Biochemist: Which surface does this antibody cover on its target, a HicA family toxin from a bacterial type II toxin-antitoxin system?

Structural biologist: It covers parts of several helices, one strand and the loops nearby. The heavy chain sits mainly on helices and loops, while the light chain reaches a helix and the strand. Structures and outcomes alike are computed, and no experiment has tested any of them.

Biochemist: Here are the sequences, with each chain numbered sequentially from its first residue.
Target: MTSVEKLFDRFLNCPSGLRYVEIERVLIYVGFQKILAKGSHVKFKHCNLKSDLIIPVHGNDCKSFYKIYVAKIVKKLMYEKSKK
Starting antibody, heavy and light chains: VH: DVQLQESGPSLVKPSQTLSLTCSVTGDSKKLFIWSWIRKFPGNRLEYMGFVNYFDKSIYNPSLKSRISITRDTSKNQYYLDLNSVTTEDTATYYCANPVVGYWGQGTLVTVSA VL: DIVLTQSPATLSVTPGNSVSLSCRASQSVSENLHWYQQKSHESPRLLIKYASESASGIPSRFSGSGSGTDFTLSINSVETEDFGMYFCQQSITTPWTFGGGTKLEIK

Modelled complex:
Amino acid sequence: MTSVEKLFDRFLNCPSGLRYVEIERVLIYVGFQKILAKGSHVKFKHCNLKSDLIIPVHGNDCKSFYKIYVAKIVKKLMYEKSKK
Amino acid sequence: DVQLQESGPSLVKPSQTLSLTCSVTGDSKKLFIWSWIRKFPGNRLEYMGFVNYFDKSIYNPSLKSRISITRDTSKNQYYLDLNSVTTEDTATYYCANPVVGYWGQGTLVTVSA
Amino acid sequence: DIVLTQSPATLSVTPGNSVSLSCRASQSVSENLHWYQQKSHESPRLLIKYASESASGIPSRFSGSGSGTDFTLSINSVETEDFGMYFCQQSITTPWTFGGGTKLEIK
């Protein structure tokens, strides 16, 4: 019984414990769109971010550094909304 | 659980603006996307766009000069405005979050002179 | 836009038999392909999410498979309540798109 809401909680608490495809699901859930790209790098765009999010993917996963980095970006978006 | 309910006119004249409201009830604090989707006669579904948790909107490019999706968090509502409608905009309109799987019951809007 | 092509357009089946419905994407959607059922006068009902995961409360006779561009919804031992429209939908990039649908009808 995995819902994307439950996956989102795991993403916030322990992003390195997710596989890349799970990171992708969370990013779509919070409103990112994947830019169709070639090679080992994937790009995501979010209308509230000025810069694209770039994640190197090899094999079917990405390094934990990028999972943690992506989680920090999402947390920053949520924090800035909560200050308003 | 979250419930979505569309409201608005069932008949709109060509060239007018179609305006619909989606009322949201239940625990919606983990919803990041508030979408409008329409179903044309003949069973074709079209994703119209969304407003997100951060009050930014993304629209289907086919509609972007005519469409506005906004929300009012104090009323737990979000809205569709579609300008300059034609008979080709006749459809059943749904408010939805298809990633999570929540859909309203739908409201048929007919554009006719 | 990513085009989702569903086949067949109409599928006639006798209750109790099994069927497979196809959805092909014009570009890879990874696993971000979802299946909906829509019966007359009802809203779409999410059946399968992320290509192969059953949505809550969905009978086990519904299953999904595929990744990338080729996806299949399988219905094992079709029941009379299963007749209606079936749509695939991609959520990888905007605008999100739906397939044209497959009508499942009694033979």
């Amino acid at each position: 019984m995995t819902s994307v809401e439950k996956l989102f909680d795991r993403f916030l608490n322990c992003p390195s414990g997710l596989r890349y495809v799970e990171i992708e699901r969370v990013l779509i859930y919070v409103g990112f769109q994947k830019i169709l790209a070639k090679g080992s790098h994937v790009k995501f765009k979010h209308c509230n971010l000025k810069s694209d999010l770039i994640i190197p993917v090899h094999g079917n996963d990405c390094k934990s550094f990028y999972k943690i980095y992506v989680a920090k970006i999402v947390k920053k978006l949520m924090y800035e909304k909560s200050k308003k | 659980d979250v419930q979505l309910q569309e409201s608005g006119p069932s008949l709109v004249k060509p060239s007018q603006t179609l305006s619909l409201t989606c009322s949201v009830t239940g625990d919606s604090k983990k919803l990041f996307i508030w979408s409008w989707i329409r179903k044309f006669p003949g069973n074709r579904l079209e994703y119209m766009g969304f407003v997100n948790y951060f009050d930014k909107s993304i629209y289907n490019p086919s509609l972007k000069s005519r469409i506005s999706i906004t929300r009012d968090t104090s009323k737990n509502q979000y809205y569709l405005d579609l300008n300059s409608v034609t008979t080709e905009d006749t459809a059943t309109y749904y408010c939805a979050n298809p990633v999570v799987g929540y859909w309203g019951q739908g409201t048929l809007v007919t554009v006719s002179a | 836009d990513i085009v989702l092509t569903q086949s067949p357009a109409t599928l006639s089946v006798t209750p109790g038999n099994s069927v497979s419905l196809s959805c092909r994407a014009s570009q890879s959607v990874s696993e971000n392909l979802h299946w909906y059922q829509q019966k007359s006068h009802e809203s779409p009902r999410l059946l399968i999410k992320y290509a192969s995961e059953s949505a809550s409360g969905i009978p086990s006779r519904f299953s999904g498979s595929g990744s990338g561009t080729d996806f299949t919804l399988s219905i094992n031992s079709v029941e009379t309540e299963d007749f209606g429209m079936y749509f695939c939908q991609q959520s990888i990039t905007t605008p999100w798109t739906f397939g044209g649908g497959t009508k499942l009808e009694i033979k």

Structural biologist: The target offers acids (Glu5, Asp9, Glu24), bases (Arg25, Lys81) and apolar or aromatic patches (Phe8, Ile28, Tyr29, Met78). The starting design is the first parent.

Biochemist: Trial 1 puts asparagine in place of heavy-chain Tyr53, isoleucine in place of heavy-chain Phe54 and lysine in place of light-chain Thr94. Is binding to the target worse or better with these mutations?

Structural biologist: Worse, by prediction, so the parent stays. In CDR-H2, Tyr53 packs on target Lys81, and Phe54 on His46, Asn48, Leu77, Met78 and Lys81. In CDR-L3, Thr94 hydrogen-bonds to Gln33. The variant's own contacts can't be modelled reliably. Losing two aromatic rings from CDR-H2 may matter, but the three mutations can't be separated.

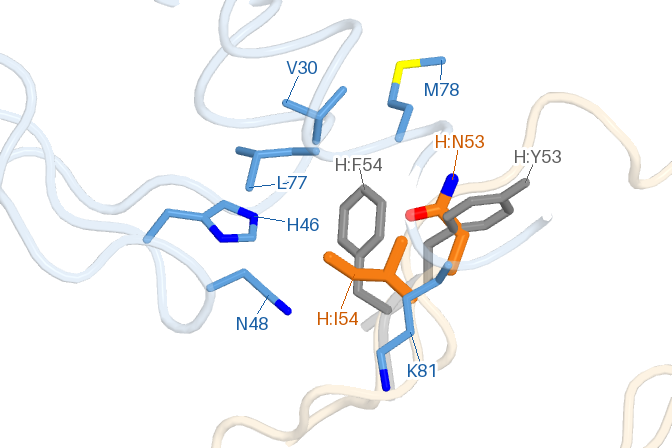
Heavy-chain Phe54 to isoleucine and Tyr53 to asparagine, old side chains gray, new ones orange, and target residues including Met78 and Lys81 blue. These views use one predicted model apiece and draw its polar contacts as dashes; the text follows the consensus of the predictions, so the two can differ.

Biochemist: Trial 2 has phenylalanine in place of light-chain Asn32. Is this variant worse at binding than the parent?

Structural biologist: Yes, much worse, according to the model. Asn32, in CDR-L1, hydrogen-bonds to target Glu24. Phenylalanine can't replace that bond with its side chain, which probably hurts beside an acid. Its actual placement is uncertain.

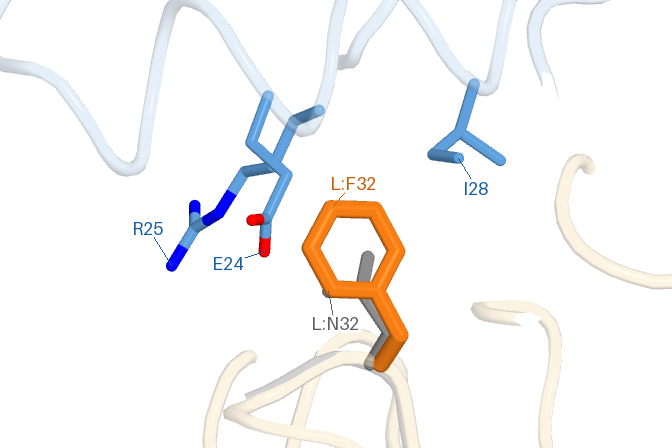
Light-chain Asn32 to phenylalanine, laid onto the earlier design's pose, with target Glu24, Arg25 and Ile28.

Biochemist: Trial 3 stays in CDR-L1, with leucine in place of light-chain Ser30 and glutamine in place of Asn32. What's the binding outcome?

Structural biologist: A predicted reduction. In the parent, both residues hydrogen-bond to Glu24. Leucine's side chain can't do so; glutamine's could in principle, but it is longer, and no dependable pose shows where it goes. Either mutation, or both, could be responsible.

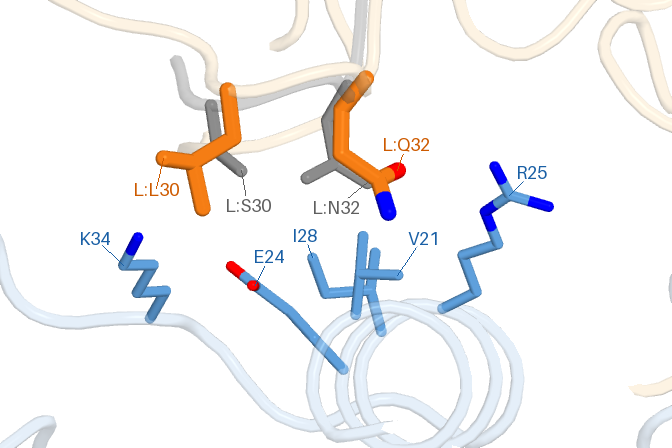
Light-chain Asn32 to glutamine and Ser30 to leucine, with target residues including Glu24 and Lys34.

Biochemist: Trial 4 combines threonine in place of heavy-chain Val99 with valine in place of light-chain Ile92. I was wondering whether you might tell me if that makes a weaker binder of the target.

Structural biologist: Not weaker, just about equivalent in the predictions, and the parent is kept. Val99, in CDR-H3, packs on target Tyr29, a contact threonine doesn't hold steadily. In CDR-L3, Val92 keeps Ile92's backbone hydrogen bond with Lys34 and its packing there, but gives up Glu24. Light-chain Thr94 also loses its backbone bond to Gln33. Perhaps the shared apolar character at position 92 preserves enough.

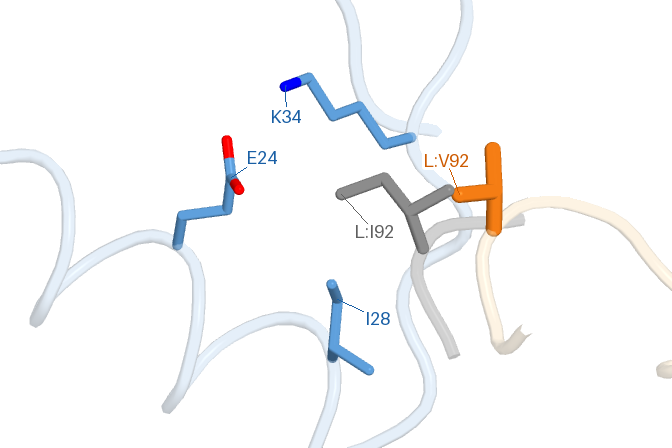
Light-chain Ile92 to valine, with target Glu24, Ile28 and Lys34.

Biochemist: Trial 5 is phenylalanine in place of heavy-chain Tyr102. What is the expected affinity change?

Structural biologist: None to speak of, so the parent is unchanged. Tyr102, in CDR-H3, makes only slight contact with target Glu5, and phenylalanine makes equally slight contact with Thr2. The lost hydroxyl seems to have had little to do here.

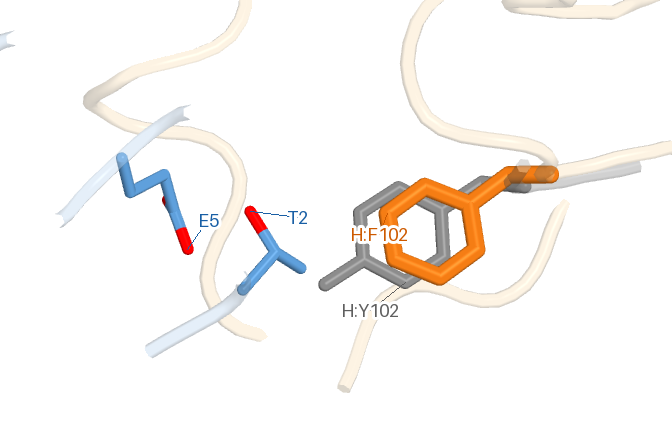
Heavy-chain Tyr102 to phenylalanine, with target Thr2 and Glu5.

Biochemist: Trial 6 pairs glycine in place of light-chain Ser30 with aspartate in place of light-chain Ser91. If both went into the binder, would the complex with the target be more or less stable?

Structural biologist: Less stable, the model suggests. Ser30 hydrogen-bonds to Glu24, and glycine has no side chain to do that. Ser91, in CDR-L3, lightly touches Ile28, an apolar residue that offers a charged aspartate little. The variant's contacts are unresolved, and so is each mutation's share.

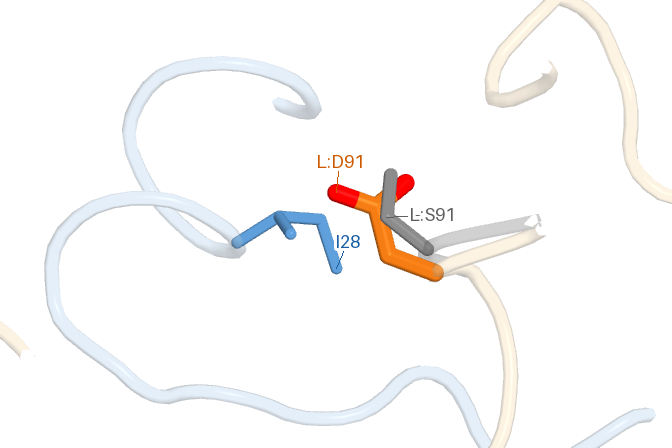
Light-chain Ser91 to aspartate, laid onto the earlier design's pose, with target Ile28.

Biochemist: Trial 7 puts leucine in place of both heavy-chain Ile58 and heavy-chain Val100. Is binding to the target worse or better?

Structural biologist: Far better, by prediction, and both leucines enter the parent. The direct contacts look familiar: position 58, in CDR-H2, still packs on Cys47, and position 100, in CDR-H3, on Tyr29. Ile33 gains packing on Gly31, and Tyr53 on Met78. Against that, Lys30 loses its salt bridge with Asp9, Val99 its packing on Tyr29, and light-chain Thr94 its backbone bond to Gln33. These contacts don't account for so large a gain, and the leucines aren't tested separately.

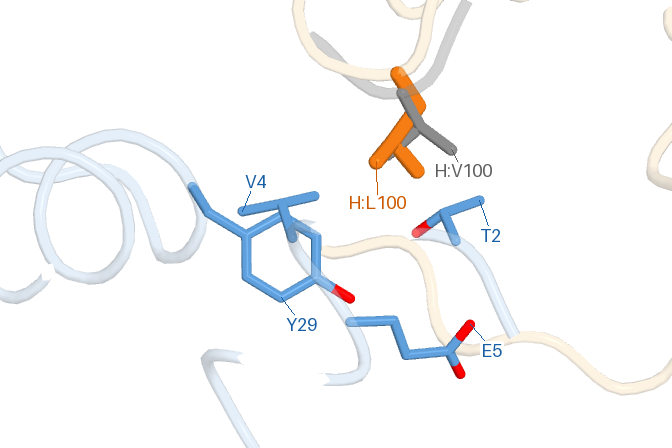
Heavy-chain Val100 to leucine, with target Thr2, Val4, Glu5 and Tyr29.

Biochemist: Trial 8 has leucine in place of heavy-chain Tyr53 and tyrosine in place of the new Leu100. Is that variant worse at binding than the parent?

Structural biologist: Yes, far worse in the predictions. Leu53 keeps the backbone hydrogen bond to Lys81 and packing there, but loses Met78. Tyr100 still packs on Tyr29 and adds contacts with Glu5, including hydrogen bonds to both residues. Ile33 lets go of Gly31. New light-chain contacts appear too, so a contact tally doesn't explain the fall.

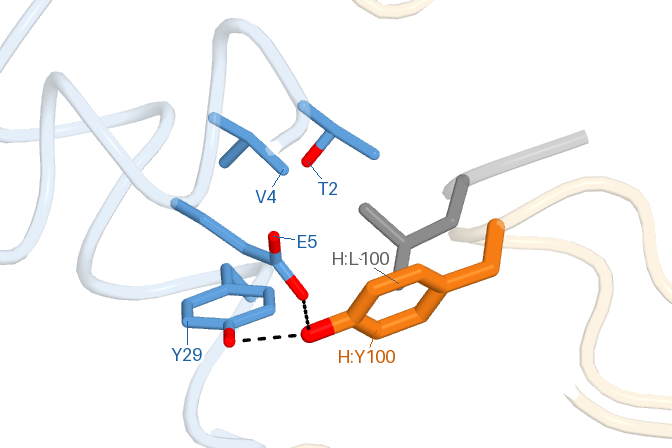
Heavy-chain Leu100 to tyrosine, with target Thr2, Val4, Glu5 and Tyr29.

Biochemist: Trial 9 puts leucine in place of heavy-chain Lys30 and proline in place of Leu58. What's the binding outcome?

Structural biologist: A large predicted reduction. Lys30, in CDR-H1, makes a backbone hydrogen bond to Tyr29; Leu30 packs on Val4 instead. Pro58 still packs on Cys47, but Phe32 and Tyr53 both lose Met78. Removing a positive charge near Asp9 may contribute, though proline could equally be to blame.

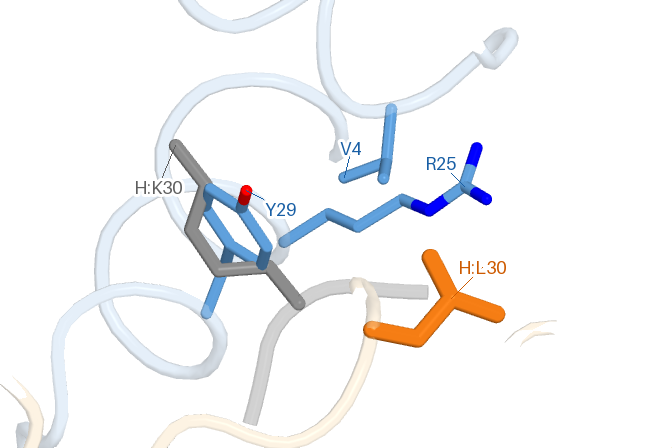
Heavy-chain Lys30 to leucine, with the old binder laid onto the new pose, and target Val4, Arg25 and Tyr29.

Biochemist: Trial 10 places valine at heavy-chain Phe32 and glutamate at light-chain Ile92. I was wondering whether you might tell me if this makes a weaker binder.

Structural biologist: Yes, a much weaker one, as modelled. Phe32, in CDR-H1, packs on Phe8, Tyr29, Val30 and Met78, an apolar and aromatic pocket that valine would probably fill less well. Ile92 packs on Glu24 and Lys34, and glutamate puts a like charge near Glu24. With no trustworthy pose, the two effects stay tangled.

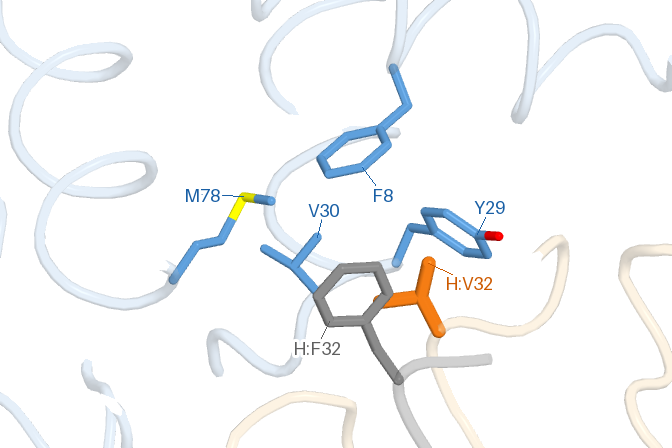
Heavy-chain Phe32 to valine, with target Phe8, Tyr29, Val30 and Met78.

Biochemist: Trial 11 is a single mutation, serine in place of heavy-chain Leu100. What is the expected affinity change?

Structural biologist: A decrease. Leu100 packs on Tyr29, whereas Ser100 only grazes Tyr29 and its neighbours. Lys30 regains its salt bridge with Asp9, yet that doesn't rescue the prediction, and Tyr53 loses Met78. A small polar side chain probably gives Tyr29 too little apolar contact.

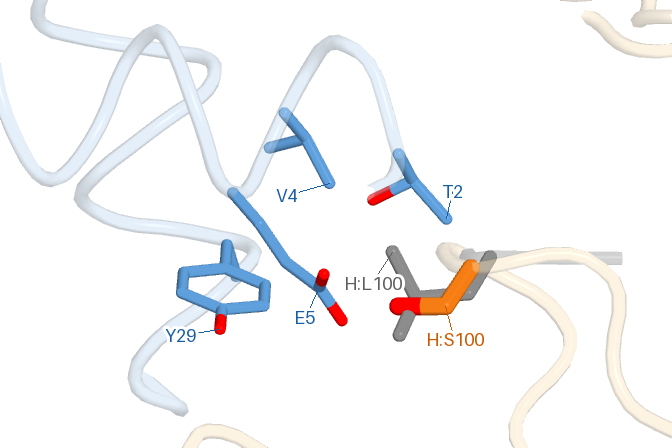
Heavy-chain Leu100 to serine, with target Thr2, Val4, Glu5 and Tyr29.

Biochemist: Trial 12 returns to phenylalanine in place of light-chain Asn32, now in the improved parent. Would the complex be more or less stable?

Structural biologist: Much less stable, by prediction. This time the pose is clear: Phe32 packs on Glu24, Arg25 and Ile28, but Asn32's hydrogen bond to Glu24 is gone. The added packing apparently doesn't repay the lost polar contact.

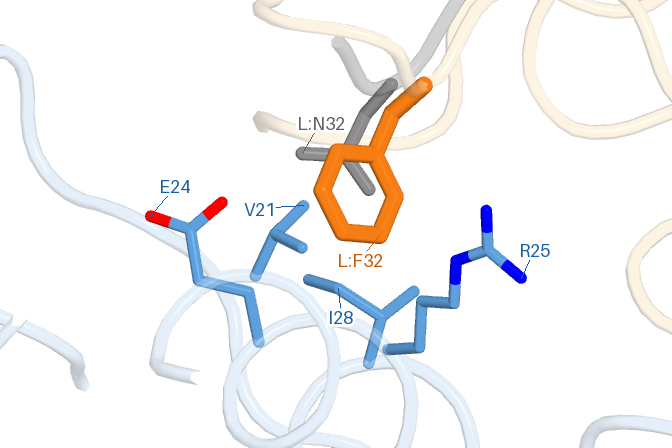
Light-chain Asn32 to phenylalanine, with target Val21, Glu24, Arg25 and Ile28.

Biochemist: Trial 13 puts glutamate in place of both heavy-chain Tyr53 and heavy-chain Phe54. Is binding worse or better?

Structural biologist: Worse, in the model. Glu53 still packs on Lys81 but loses Met78 and the backbone hydrogen bond. Glu54 forms a salt bridge with Lys84, but gives up His46, Leu77, Met78 and Lys81. Asp55 also loses its salt bridge with Lys81. The new charge pairing seems a poor trade for the aromatic packing, though the pair can't be split.

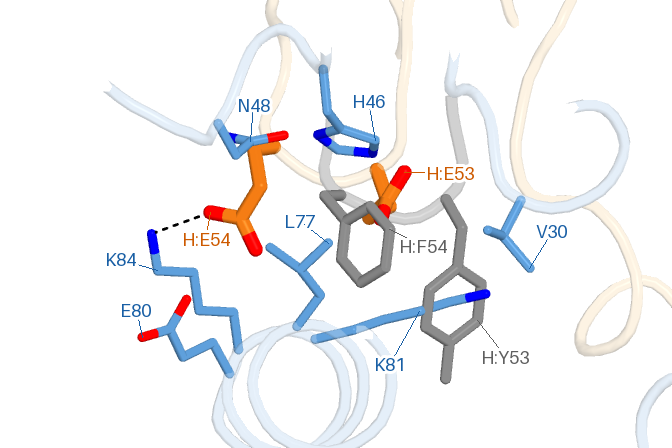
Heavy-chain Phe54 and Tyr53, both to glutamate, with target residues including Met78, Lys81 and Lys84.

Biochemist: Trial 14 combines arginine in place of heavy-chain Lys30, aspartate in place of light-chain Glu31 and tyrosine in place of light-chain Trp96. Is this variant worse than the parent?

Structural biologist: No, it's predicted to be better, and all three mutations are carried forward. Arg30 keeps the backbone bond to Tyr29 and adds a salt bridge with Asp9 plus packing on Met1 and Glu5. Asp31 forms a salt bridge with Arg25, despite sitting near the like-charged Glu24, where Glu31 had only grazed Val21. Position 96 has no steady target contact before or after. Better charge pairing is a plausible reason, but no single mutation earns the credit.

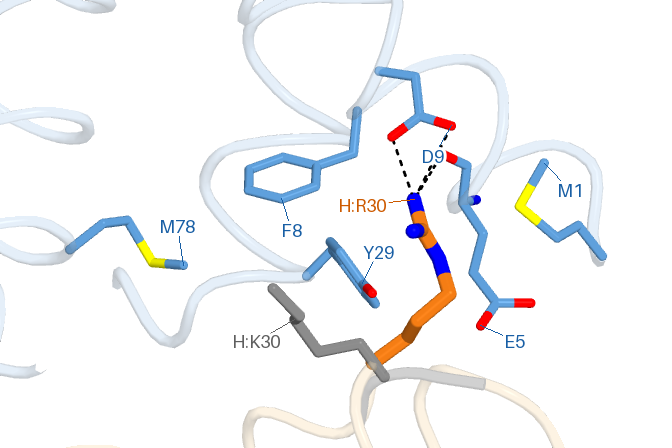
Heavy-chain Lys30 to arginine, with target residues including Met1, Glu5, Asp9 and Tyr29.

Biochemist: Trial 15 is phenylalanine in place of light-chain Ser91. What's the binding outcome?

Structural biologist: A predicted improvement, and Phe91 joins the parent. Serine only brushes Ile28, while phenylalanine packs on it, as heavy-chain Val99 now does too. Ser30 gains a hydrogen bond to Lys34; Ile92 loses Glu24, and Thr93 its bond to Lys34's backbone. An apolar ring probably suits Ile28 better than a small polar group.

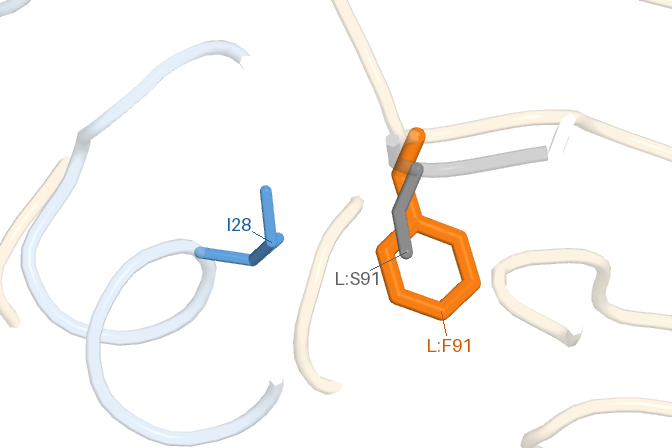
Light-chain Ser91 to phenylalanine, with target Ile28.

Biochemist: Trial 16 puts leucine in place of heavy-chain Arg30, serine in place of heavy-chain Ile33 and methionine in place of light-chain Phe91. I was wondering whether you might tell me if that makes a weaker binder.

Structural biologist: Yes, far weaker, by prediction, and the parent stands. Leu30 keeps the backbone bond to Tyr29 and packs on Phe8, but loses the salt bridge with Asp9. Ser33 has no steady contact, where Ile33 had a slight one with Gly31. Met91 swaps packing on Ile28 for a backbone bond to Gln33. The whole binder shifts, and light-chain Asp31 loses Arg25. Losing arginine's charge may hurt, but the blame is shared.

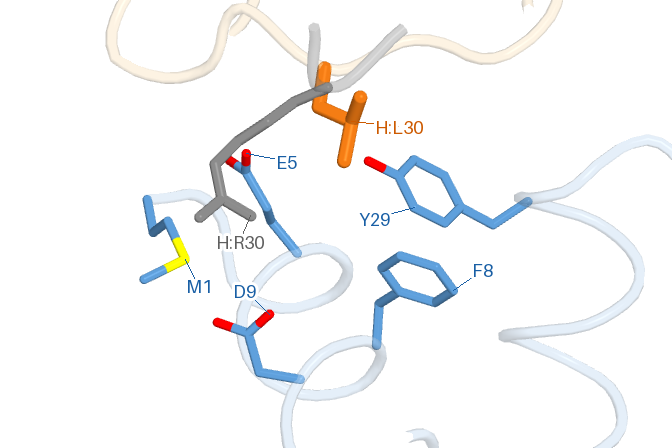
Heavy-chain Arg30 to leucine, with target Met1, Glu5, Phe8, Asp9 and Tyr29.

Biochemist: So which design finishes best?

Structural biologist: The parent from trial 15, predicted to bind far better than the starting design. It carries heavy-chain Arg30, Leu58 and Leu100, and light-chain Asp31, Phe91 and Tyr96.
Final antibody, heavy and light chains: VH: DVQLQESGPSLVKPSQTLSLTCSVTGDSKRLFIWSWIRKFPGNRLEYMGFVNYFDKSLYNPSLKSRISITRDTSKNQYYLDLNSVTTEDTATYYCANPVLGYWGQGTLVTVSA VL: DIVLTQSPATLSVTPGNSVSLSCRASQSVSDNLHWYQQKSHESPRLLIKYASESASGIPSRFSGSGSGTDFTLSINSVETEDFGMYFCQQFITTPYTFGGGTKLEIK

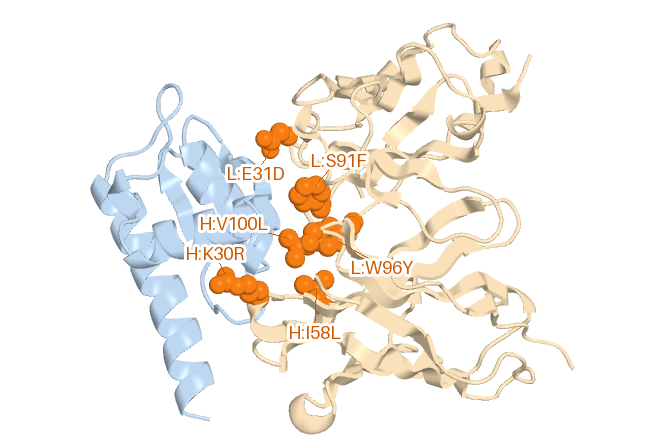
The whole final complex, target pale blue and binder pale orange, with the side chains that differ from the start as orange spheres.

Biochemist: What does this target want from a binder?

Structural biologist: The clearest lessons come from single mutations. The predictions favor asparagine at light-chain 32, beside Glu24, and disfavor phenylalanine there in both parents tried. They favor an apolar ring at light-chain 91, against Ile28, and leucine over serine at heavy-chain 100, against Tyr29.

Biochemist: And where mutations came together?

Structural biologist: There the advice is more tentative. At heavy-chain 30, keep a positive charge, preferably arginine, near Asp9 and Glu5; both sets containing leucine there fare far worse. Keep the aromatics at heavy-chain 32, 53 and 54 around Phe8, Met78 and Lys81, and an acid at heavy-chain 55 for Lys81. Leucine looks suitable at heavy-chain 58, by Cys47. On the light chain, keep serine at 30, an acid at 31 for Arg25, and an apolar residue at 92, where valine appears tolerable. Avoid trading CDR-H2's aromatic packing for acids, or putting acids at light-chain 91 or 92.